Engineer: How does a small helical binder cover a surface that mixes oily aromatic rings with charged and polar side chains? The target is a polyhydroxyalkanoic acid system protein from Planctomycetota.

Target sequence: MPAFKTEVPHQLGKDEAAQKLQGFVESASQRFQGQVSEFEGEWVDATFRFKLKTYGFKITGEMAVEEATVRLEGTIPFAAMPFKGKIEKSFAAAVEKTLA

Starting minibinder: SAQEEREAERAMLHFPIVILVIGYVARLMKKGYSPEEIMRRARRFVDNIFEKQGIKSPILKKMMDDFLREVEEYLKRAMQ

Folding the sequences together gives this model.
């Protein structure tokens, strides 16, 4: 399965960054819950593990919040491979702006 | 600042919409729709999301139009 991976630096420290990203995850989940067929997610310490399914398109992965970096990695369907970079850039922008 | 909040909101919306569009397009490709029909449906799909979500941002609209153009170029190359 194709993998995606991105890292976003930040200056907030682990606890504040995790609090802000919990808010981001909750807001996005609430706003789009009616437009995905499945969403499962859980926080284990400062790592958010997730599975998203819509229109047969499945993304799984985890977002690890660290002291100076947020790391995202996971898998996407092969059909999404041409758009891997766009997915990574769009996610990185969302994290950057959330933590700004 | 209000500008930073607007930028954050646009970025927060852009990511889920990109995911939804990719999933929708992948489904239509699997069903065998032509590139032209896929793009017509994908553009309508984005318009419907904007309407349902109450999104009026011209900047986000432009960002999504740019993304859709990239999808179209990919489909033309991949499906002839």
């Amino acid at each position: 399965m194709p993998a995606f991976k991105t890292e976003v630096p930040h200056q907030l420290g682990k606890d504040e960054a995790a609090q802000k990203l919990q808010g981001f995850v909750e807001s996005a989940s609430q706003r789009f819950q009616g437009q995905v067929s499945e969403f499962e997610g859980e926080w284990v310490d400062a790592t958010f593990r997730f599975k998203l399914k819509t229109y047969g398109f499945k993304i799984t992965g985890e977002m690890a919040v660290e002291e100076a970096t947020v790391r995202l990695e996971g898998t996407i369907p092969f059909a999404a491979m041409p758009f891997k970079g766009k997915i990574e850039k769009s996610f990185a922008a969302a994290v950057e702006k959330t933590l700004a | 600042s209000a500008q930073e909040e607007r930028e954050a909101e646009r970025a927060m919306l852009h990511f889920p919409i990109v995911i939804l569009v990719i999933g929708y397009v992948a489904r239509l490709m699997k069903k065998g729709y032509s590139p032209e029909e896929i793009m017509r449906r994908a553009r309508r799909f984005v318009d419907n999301i904007f309407e349902k979500q109450g999104i009026k941002s011209p900047i986000l609209k432009k960002m999504m139009d740019d993304f859709l153009r990239e999808v179209e170029e990919y489909l033309k190359r991949a499906m002839q």

Analyst: Covering the rings sheds water, but any polar group buried alongside them needs a partner. All structures and binding effects here are computed, not measured. Each variant is compared with the baseline, the best design so far.

Engineer: Take the binder mutations Leu13Asp, His14Phe and Gln53Leu. Leu13 touches target Arg31 and Phe32, His14 hydrogen-bonds to target Ser90, and Gln53 to target Arg31 and Gln35.

Analyst: Predicted affinity decreases sharply. Asp13 pairs with target Arg31, but the hydrogen bonds from 14 and 53 disappear. Placing a charge against target Phe32 may be costly.

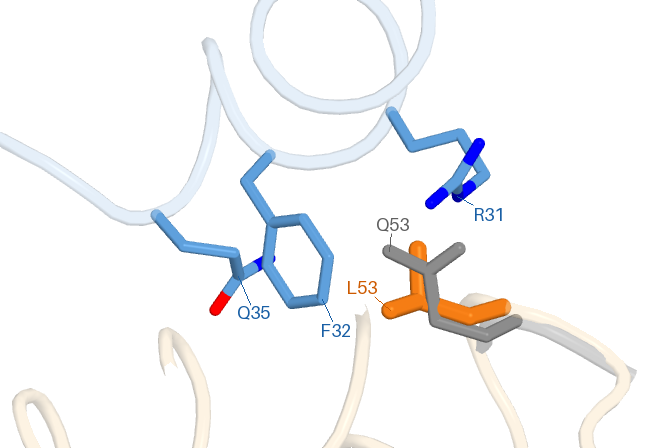
Gln53Leu near target Arg31, Phe32 and Gln35, with the old side chain gray, the new orange and the target blue. Only one of the repeated predictions is pictured each time, with dashes for its possible hydrogen bonds; the text follows the consensus of the predictions, so the two can differ.

Engineer: What about Phe15Val? The ring rests on target Ser90 and Phe91.

Analyst: Predicted affinity holds steady, so Phe15 stays. Valine loses target Phe91 and the backbone hydrogen bond to Ser90, leaving its tolerance unexplained.

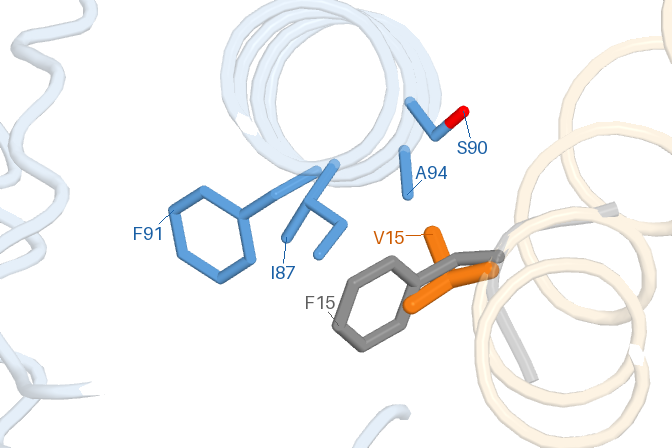
Phe15Val beside target Ser90 and Phe91.

Engineer: And Ala11Leu with Ile49Tyr? Ala11 meets target Ala94 and Lys97; Ile49 grazes target Phe32 and Gln35.

Analyst: The pair decreases predicted affinity. Leu11 adds target Ala93 and Tyr49 leans on target Gln35, but binder Glu9 loses its salt bridge to target Arg31. The bulk may shift the helix.

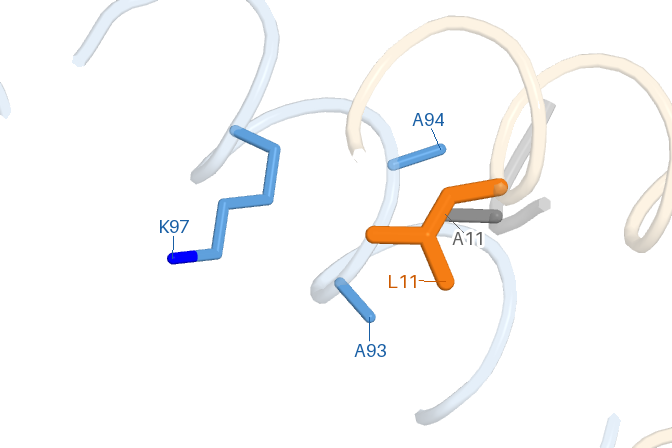
Ala11Leu beside target Ala93, Ala94 and Lys97.

Engineer: What of Ala26Phe with Arg27Tyr? Ala26 scarcely reaches target Ala79, and Arg27 lies against target Tyr55.

Analyst: Predicted affinity increases, making this the baseline. Phe26 contacts target Phe57, Ala79, Ala80 and Phe83, while Tyr27 keeps target Tyr55. Filling that hydrophobic patch plausibly helps, though neither mutation is isolated.

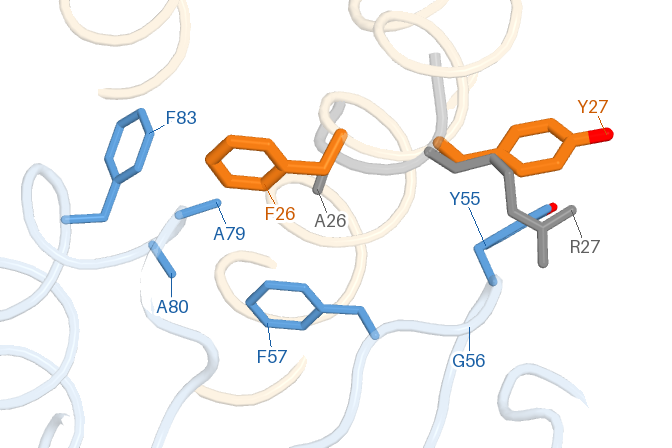
Ala26Phe and Arg27Tyr among target Tyr55, Phe57, Ala79, Ala80 and Phe83.

Engineer: How do Ala8Gly and Lys52Thr fare? The originals touch target Lys97 and Gln35, respectively.

Analyst: They decrease predicted affinity. Both contacts fade, and salt bridges to target Lys97 and Arg31 break. Glycine may also loosen the helix.

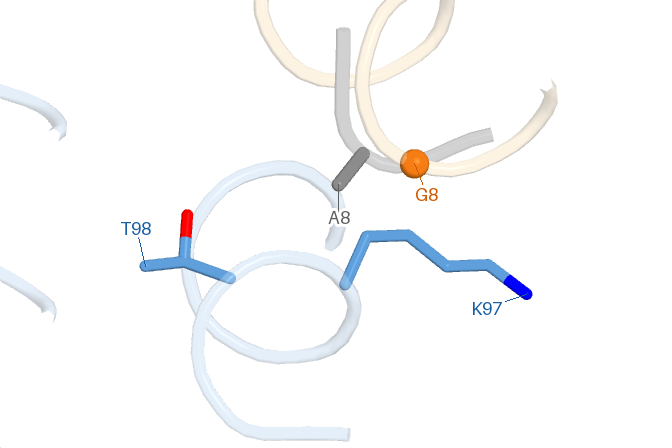
Ala8Gly near target Lys97 and Thr98.

Engineer: Consider Gly23Val, Ile55Trp and Phe67Trp. Gly23 skims target Thr54, Tyr55 and Phe57, Ile55 grazes target Arg31, and Phe67 meets target Phe83 and Lys86.

Analyst: A large decrease in predicted affinity follows. Val23 presses on those same neighbours, Trp55 reaches target Phe32, and Trp67 keeps its partners. Binder Phe15, Ile19 and Leu20 lose contacts, suggesting that the bulk displaces their helix.

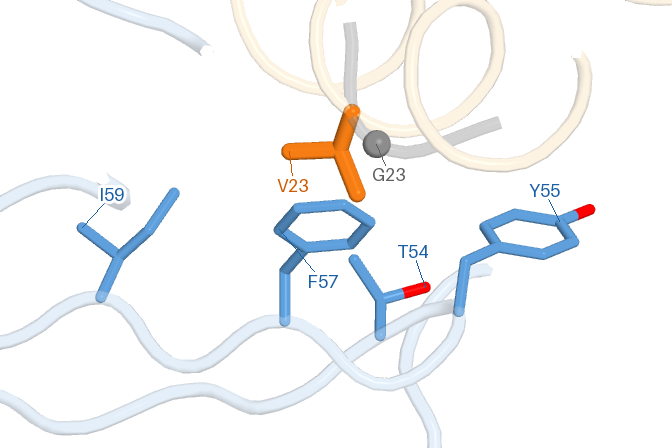
Gly23Val beside target Thr54, Tyr55 and Phe57.

Engineer: And Ala11Glu with Tyr74Leu? Ala11 sits against target Ala94 and Lys97, Tyr74 against target Pro82 and Phe83.

Analyst: Predicted affinity decreases steeply. Glu11 pairs with target Lys97, but binder Glu7 and Glu9 lose their salt bridges. Leu74 keeps the tyrosine's partners and adds target Lys86. Competition between glutamates or loss of the ring could be responsible.

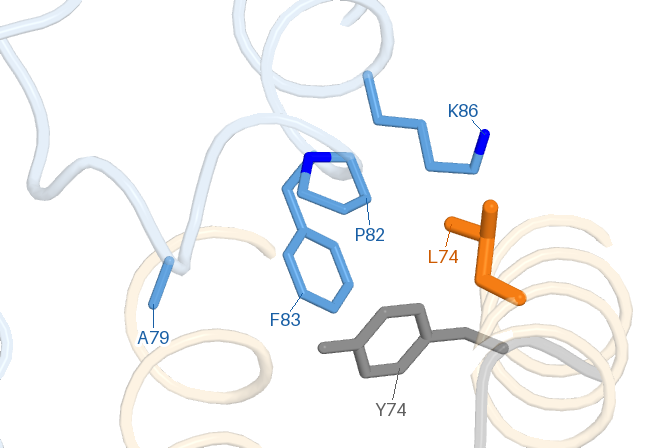
Tyr74Leu near target Pro82, Phe83 and Lys86.

Engineer: What about Met12Phe with Phe26Trp? Met12 touches target Phe24 and Ala28; Phe26 occupies its hydrophobic patch.

Analyst: Together they greatly decrease predicted affinity. Phe12 keeps only target Phe24, and Trp26 trades target Ala80 and Phe83 for Gly56 and Pro77. Either ring may be too large.

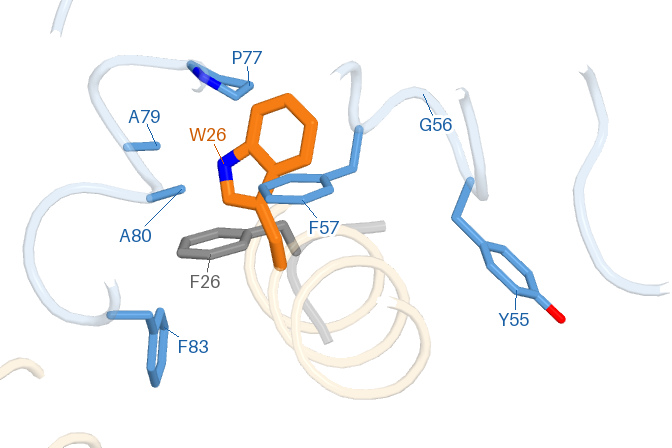
Phe26Trp among target Gly56, Phe57, Pro77, Ala79 and Phe83.

Engineer: Ile19 contacts target Ile59 and Ile87. What does Ile19Val do?

Analyst: Predicted affinity barely moves, and Ile19 stays. Valine retains only target Ile59, which apparently suffices.

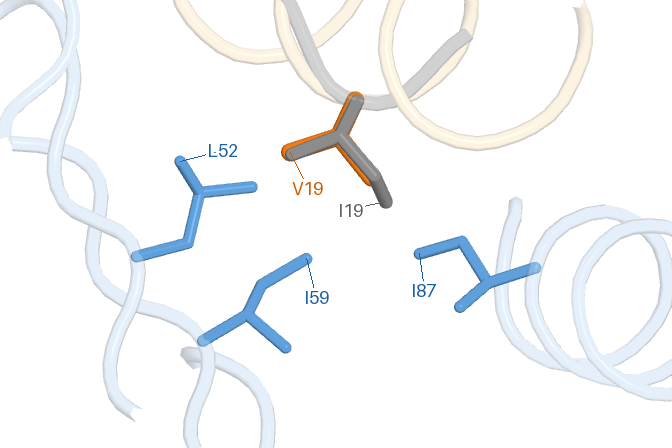
Ile19Val near target Leu52, Ile59 and Ile87.

Engineer: Take Gly23Ala, Gln53Leu and Arg77Lys. Gly23 skims the target, Gln53 hydrogen-bonds to target Arg31 and Gln35, and Arg77 has no lasting partner.

Analyst: Predicted affinity is essentially unchanged, so none is kept. Ala23 meets target Thr54 and Phe57. Leu53 retains target Phe32 and a backbone hydrogen bond to Arg31. Added packing may offset the lost side-chain bonds.

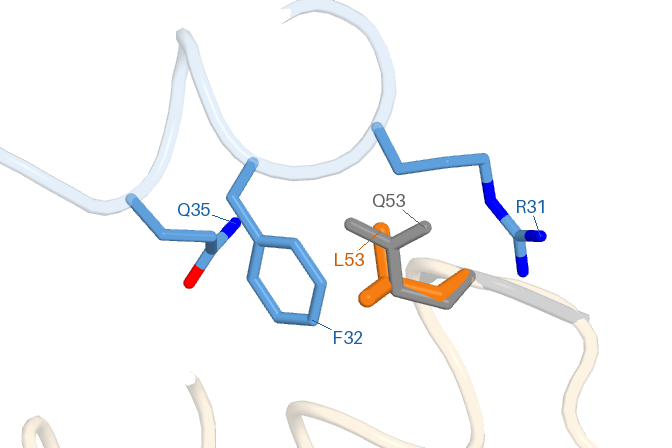
Gln53Leu beside target Arg31, Phe32 and Gln35.

Engineer: And Gly23Asn alone, at that same light contact?

Analyst: Here predicted affinity decreases. Asn23 hydrogen-bonds to the backbone of target Thr54, but binder Ile22 loses target Phe57. The bond probably cannot repay squeezing in a polar group.

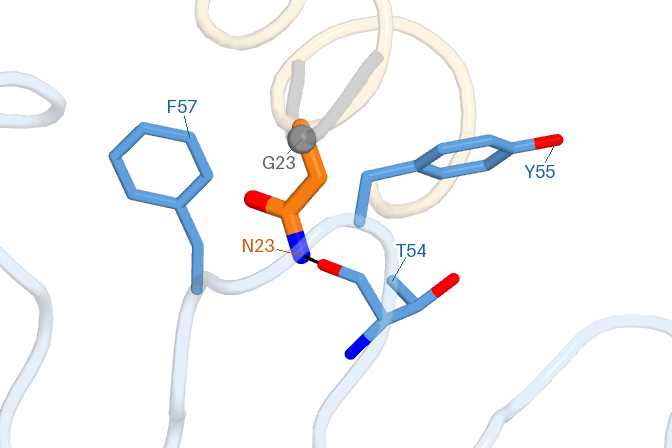
Gly23Asn beside target Thr54, Tyr55 and Phe57.

Engineer: What of Leu13Asp, Lys52Glu and Gln53Ala? Leu13 and Gln53 touch target Arg31 and Phe32; Lys52 touches target Gln35.

Analyst: The decrease in predicted affinity is large. Asp13 pairs with target Arg31 and Glu52 bonds to target Gln35, while Ala53 loses the glutamine's hydrogen bonds. Both Asp13 variants fare poorly, implicating that charge without isolating it.

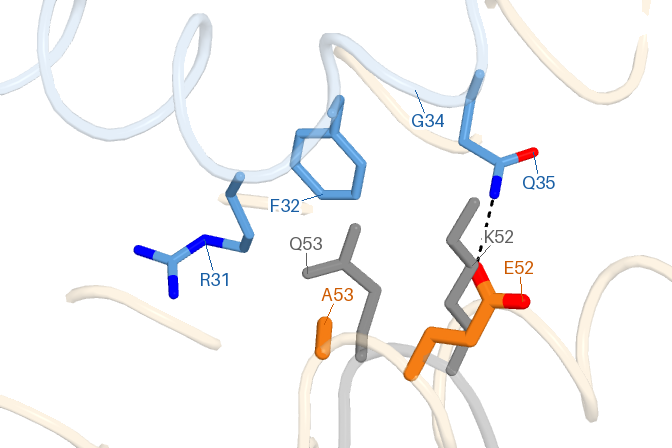
Gln53Ala and Lys52Glu near target Arg31, Phe32 and Gln35.

Engineer: Consider Val18Lys, Ile22Arg and Glu70Asn. Val18 grazes target Lys86 and Ser90, Ile22 nestles among target Phe57, Phe83 and Ile87, and Glu70 pairs with target Lys86.

Analyst: Predicted affinity decreases drastically. The binder cannot be placed reliably, so its new contacts are unknown. Burying arginine and making the surface near target Lys86 more positive are both plausible penalties.

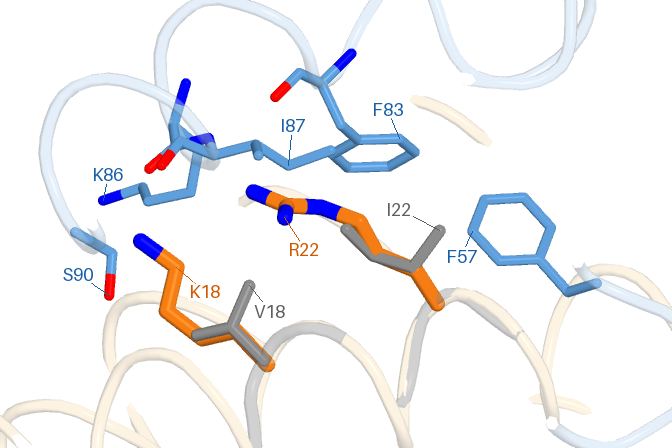
Ile22Arg and Val18Lys superimposed on the earlier pose, near target Phe57, Phe83, Lys86 and Ile87.

Engineer: What about Met12Gln? Methionine lies against target Phe24 and Ala28.

Analyst: That increases predicted affinity and joins the baseline. Gln12 keeps target Phe24 and hydrogen-bonds to Thr98, so it seems to suit a partly oily, partly polar spot.

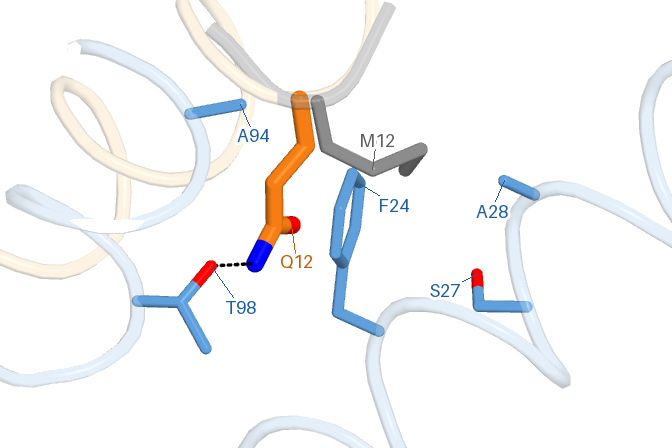
Met12Gln near target Phe24, Ala28 and Thr98.

Engineer: And Pro16Met, Ile19Asp and Leu20His? Pro16 touches target Phe32, Ile19 target Ile59 and Ile87, and Leu20 target Phe32, Gln35 and Thr54.

Analyst: Predicted affinity decreases heavily. Met16 has no stable partner, and Asp19 and His20 only brush the target. Polar groups probably disrupt this hydrophobic centre.

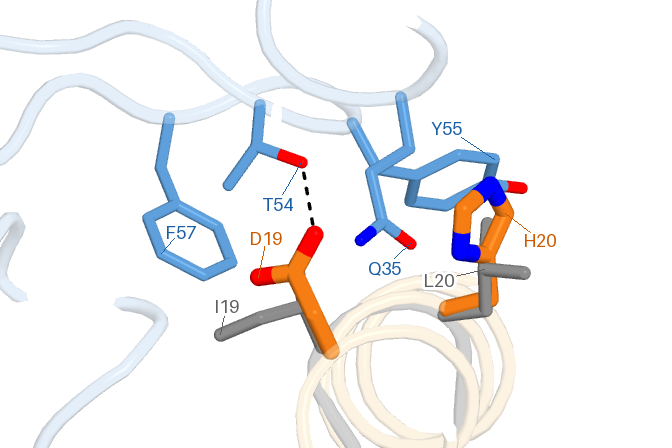
Leu20His and Ile19Asp near target Gln35 and Thr54, with the old binder superimposed on the new pose.

Engineer: Glu4 makes no lasting target contact. What does Glu4Ala do?

Analyst: It leaves predicted affinity about level and is not kept. Alanine has no stable partner either, which likely explains this.

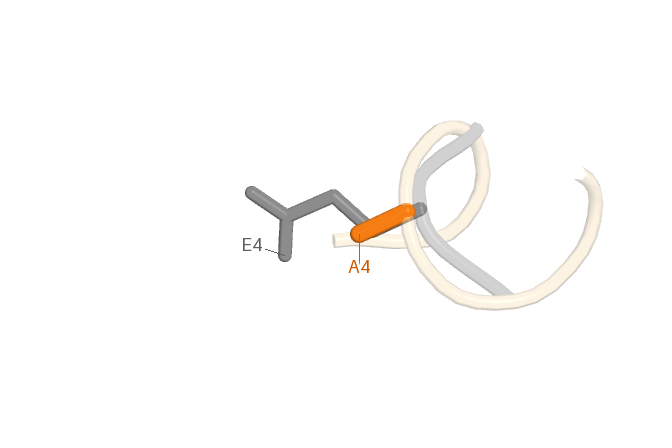
Glu4Ala, with no target residue nearby.

Engineer: Take Glu7Trp, Gln12Val and Glu70Trp. The originals make polar bonds to target Lys97, Thr98 and Lys86, respectively.

Analyst: Predicted affinity decreases. Trp7 hardly reaches target Lys97, Val12 meets target Phe24 and Ala94, and Trp70 meets target Phe83 and Lys86. That packing apparently cannot replace the lost bonds.

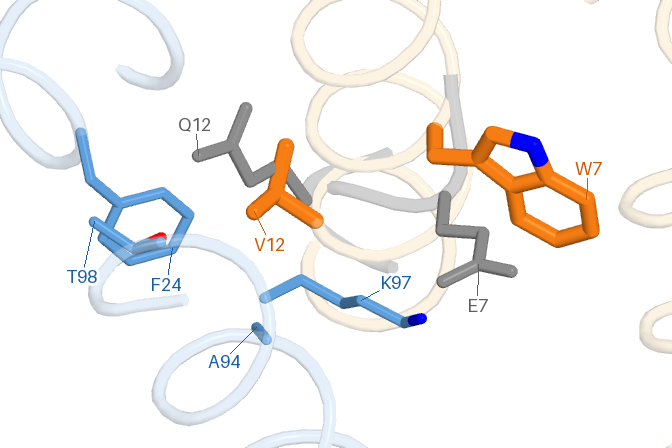
Gln12Val and Glu7Trp near target Phe24, Ala94, Lys97 and Thr98.

Engineer: What of Glu4Ala, Gln53Leu and Ser57Asp? Of the originals, only Gln53 steadily engages the target, at Arg31, Phe32 and Gln35.

Analyst: Predicted affinity increases, and all three enter the baseline. Leu53 retains only target Phe32, while Ala4 and Asp57 lack stable partners. The contacts do not explain the gain, and the earlier Leu53 variants show none.

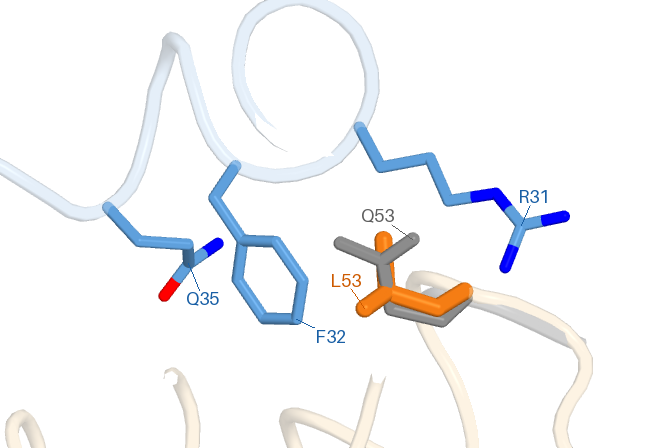
Gln53Leu near target Arg31, Phe32 and Gln35.

Engineer: And His14Tyr? Histidine hydrogen-bonds to target Ser90.

Analyst: Predicted affinity is much the same, so His14 stays. Tyrosine still touches target Ser90 but bonds to Lys86 instead, perhaps an even exchange.

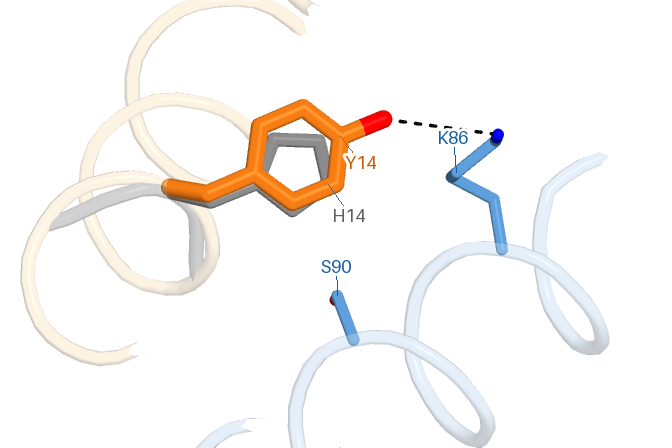
His14Tyr beside target Lys86 and Ser90.

Engineer: Which design is best overall?

Analyst: The one carrying Glu4Ala, Met12Gln, Ala26Phe, Arg27Tyr, Gln53Leu and Ser57Asp. Its predicted affinity is far above that of the start, and its interface is confidently modelled.

Its sequence: SAQAEREAERAQLHFPIVILVIGYVFYLMKKGYSPEEIMRRARRFVDNIFEKLGIKDPILKKMMDDFLREVEEYLKRAMQ

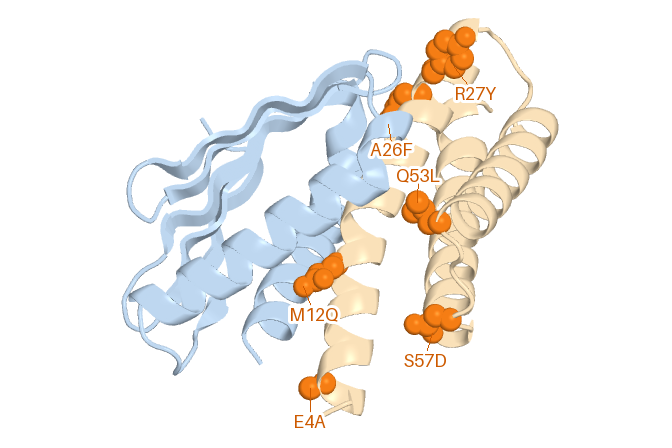
The final complex, with the target pale blue, the binder pale orange and the changed side chains as orange spheres.

Engineer: What does this target want from a binder?

Analyst: The predictions favor a hydrophobic face along the first helix. Binder Leu13, Pro16, Ile17 and Leu20 cover target Phe32, position 19 takes isoleucine or valine, and binder Ile22 and Phe26 meet target Phe57 and Phe83. Binder Tyr27 covers target Tyr55, while Phe67 and Tyr74 on the binder's third helix flank target Phe83.

Around that face, they favor matched polar groups: Gln12 for target Thr98, and glutamates at 7, 9 and 70 for target Lys97, Arg31 and Lys86. They disfavor charge at binder positions 13, 19 and 22, residues larger than alanine at 11 and 23, and oversized rings at 12 and 26, although most of those warnings rest on combined mutations.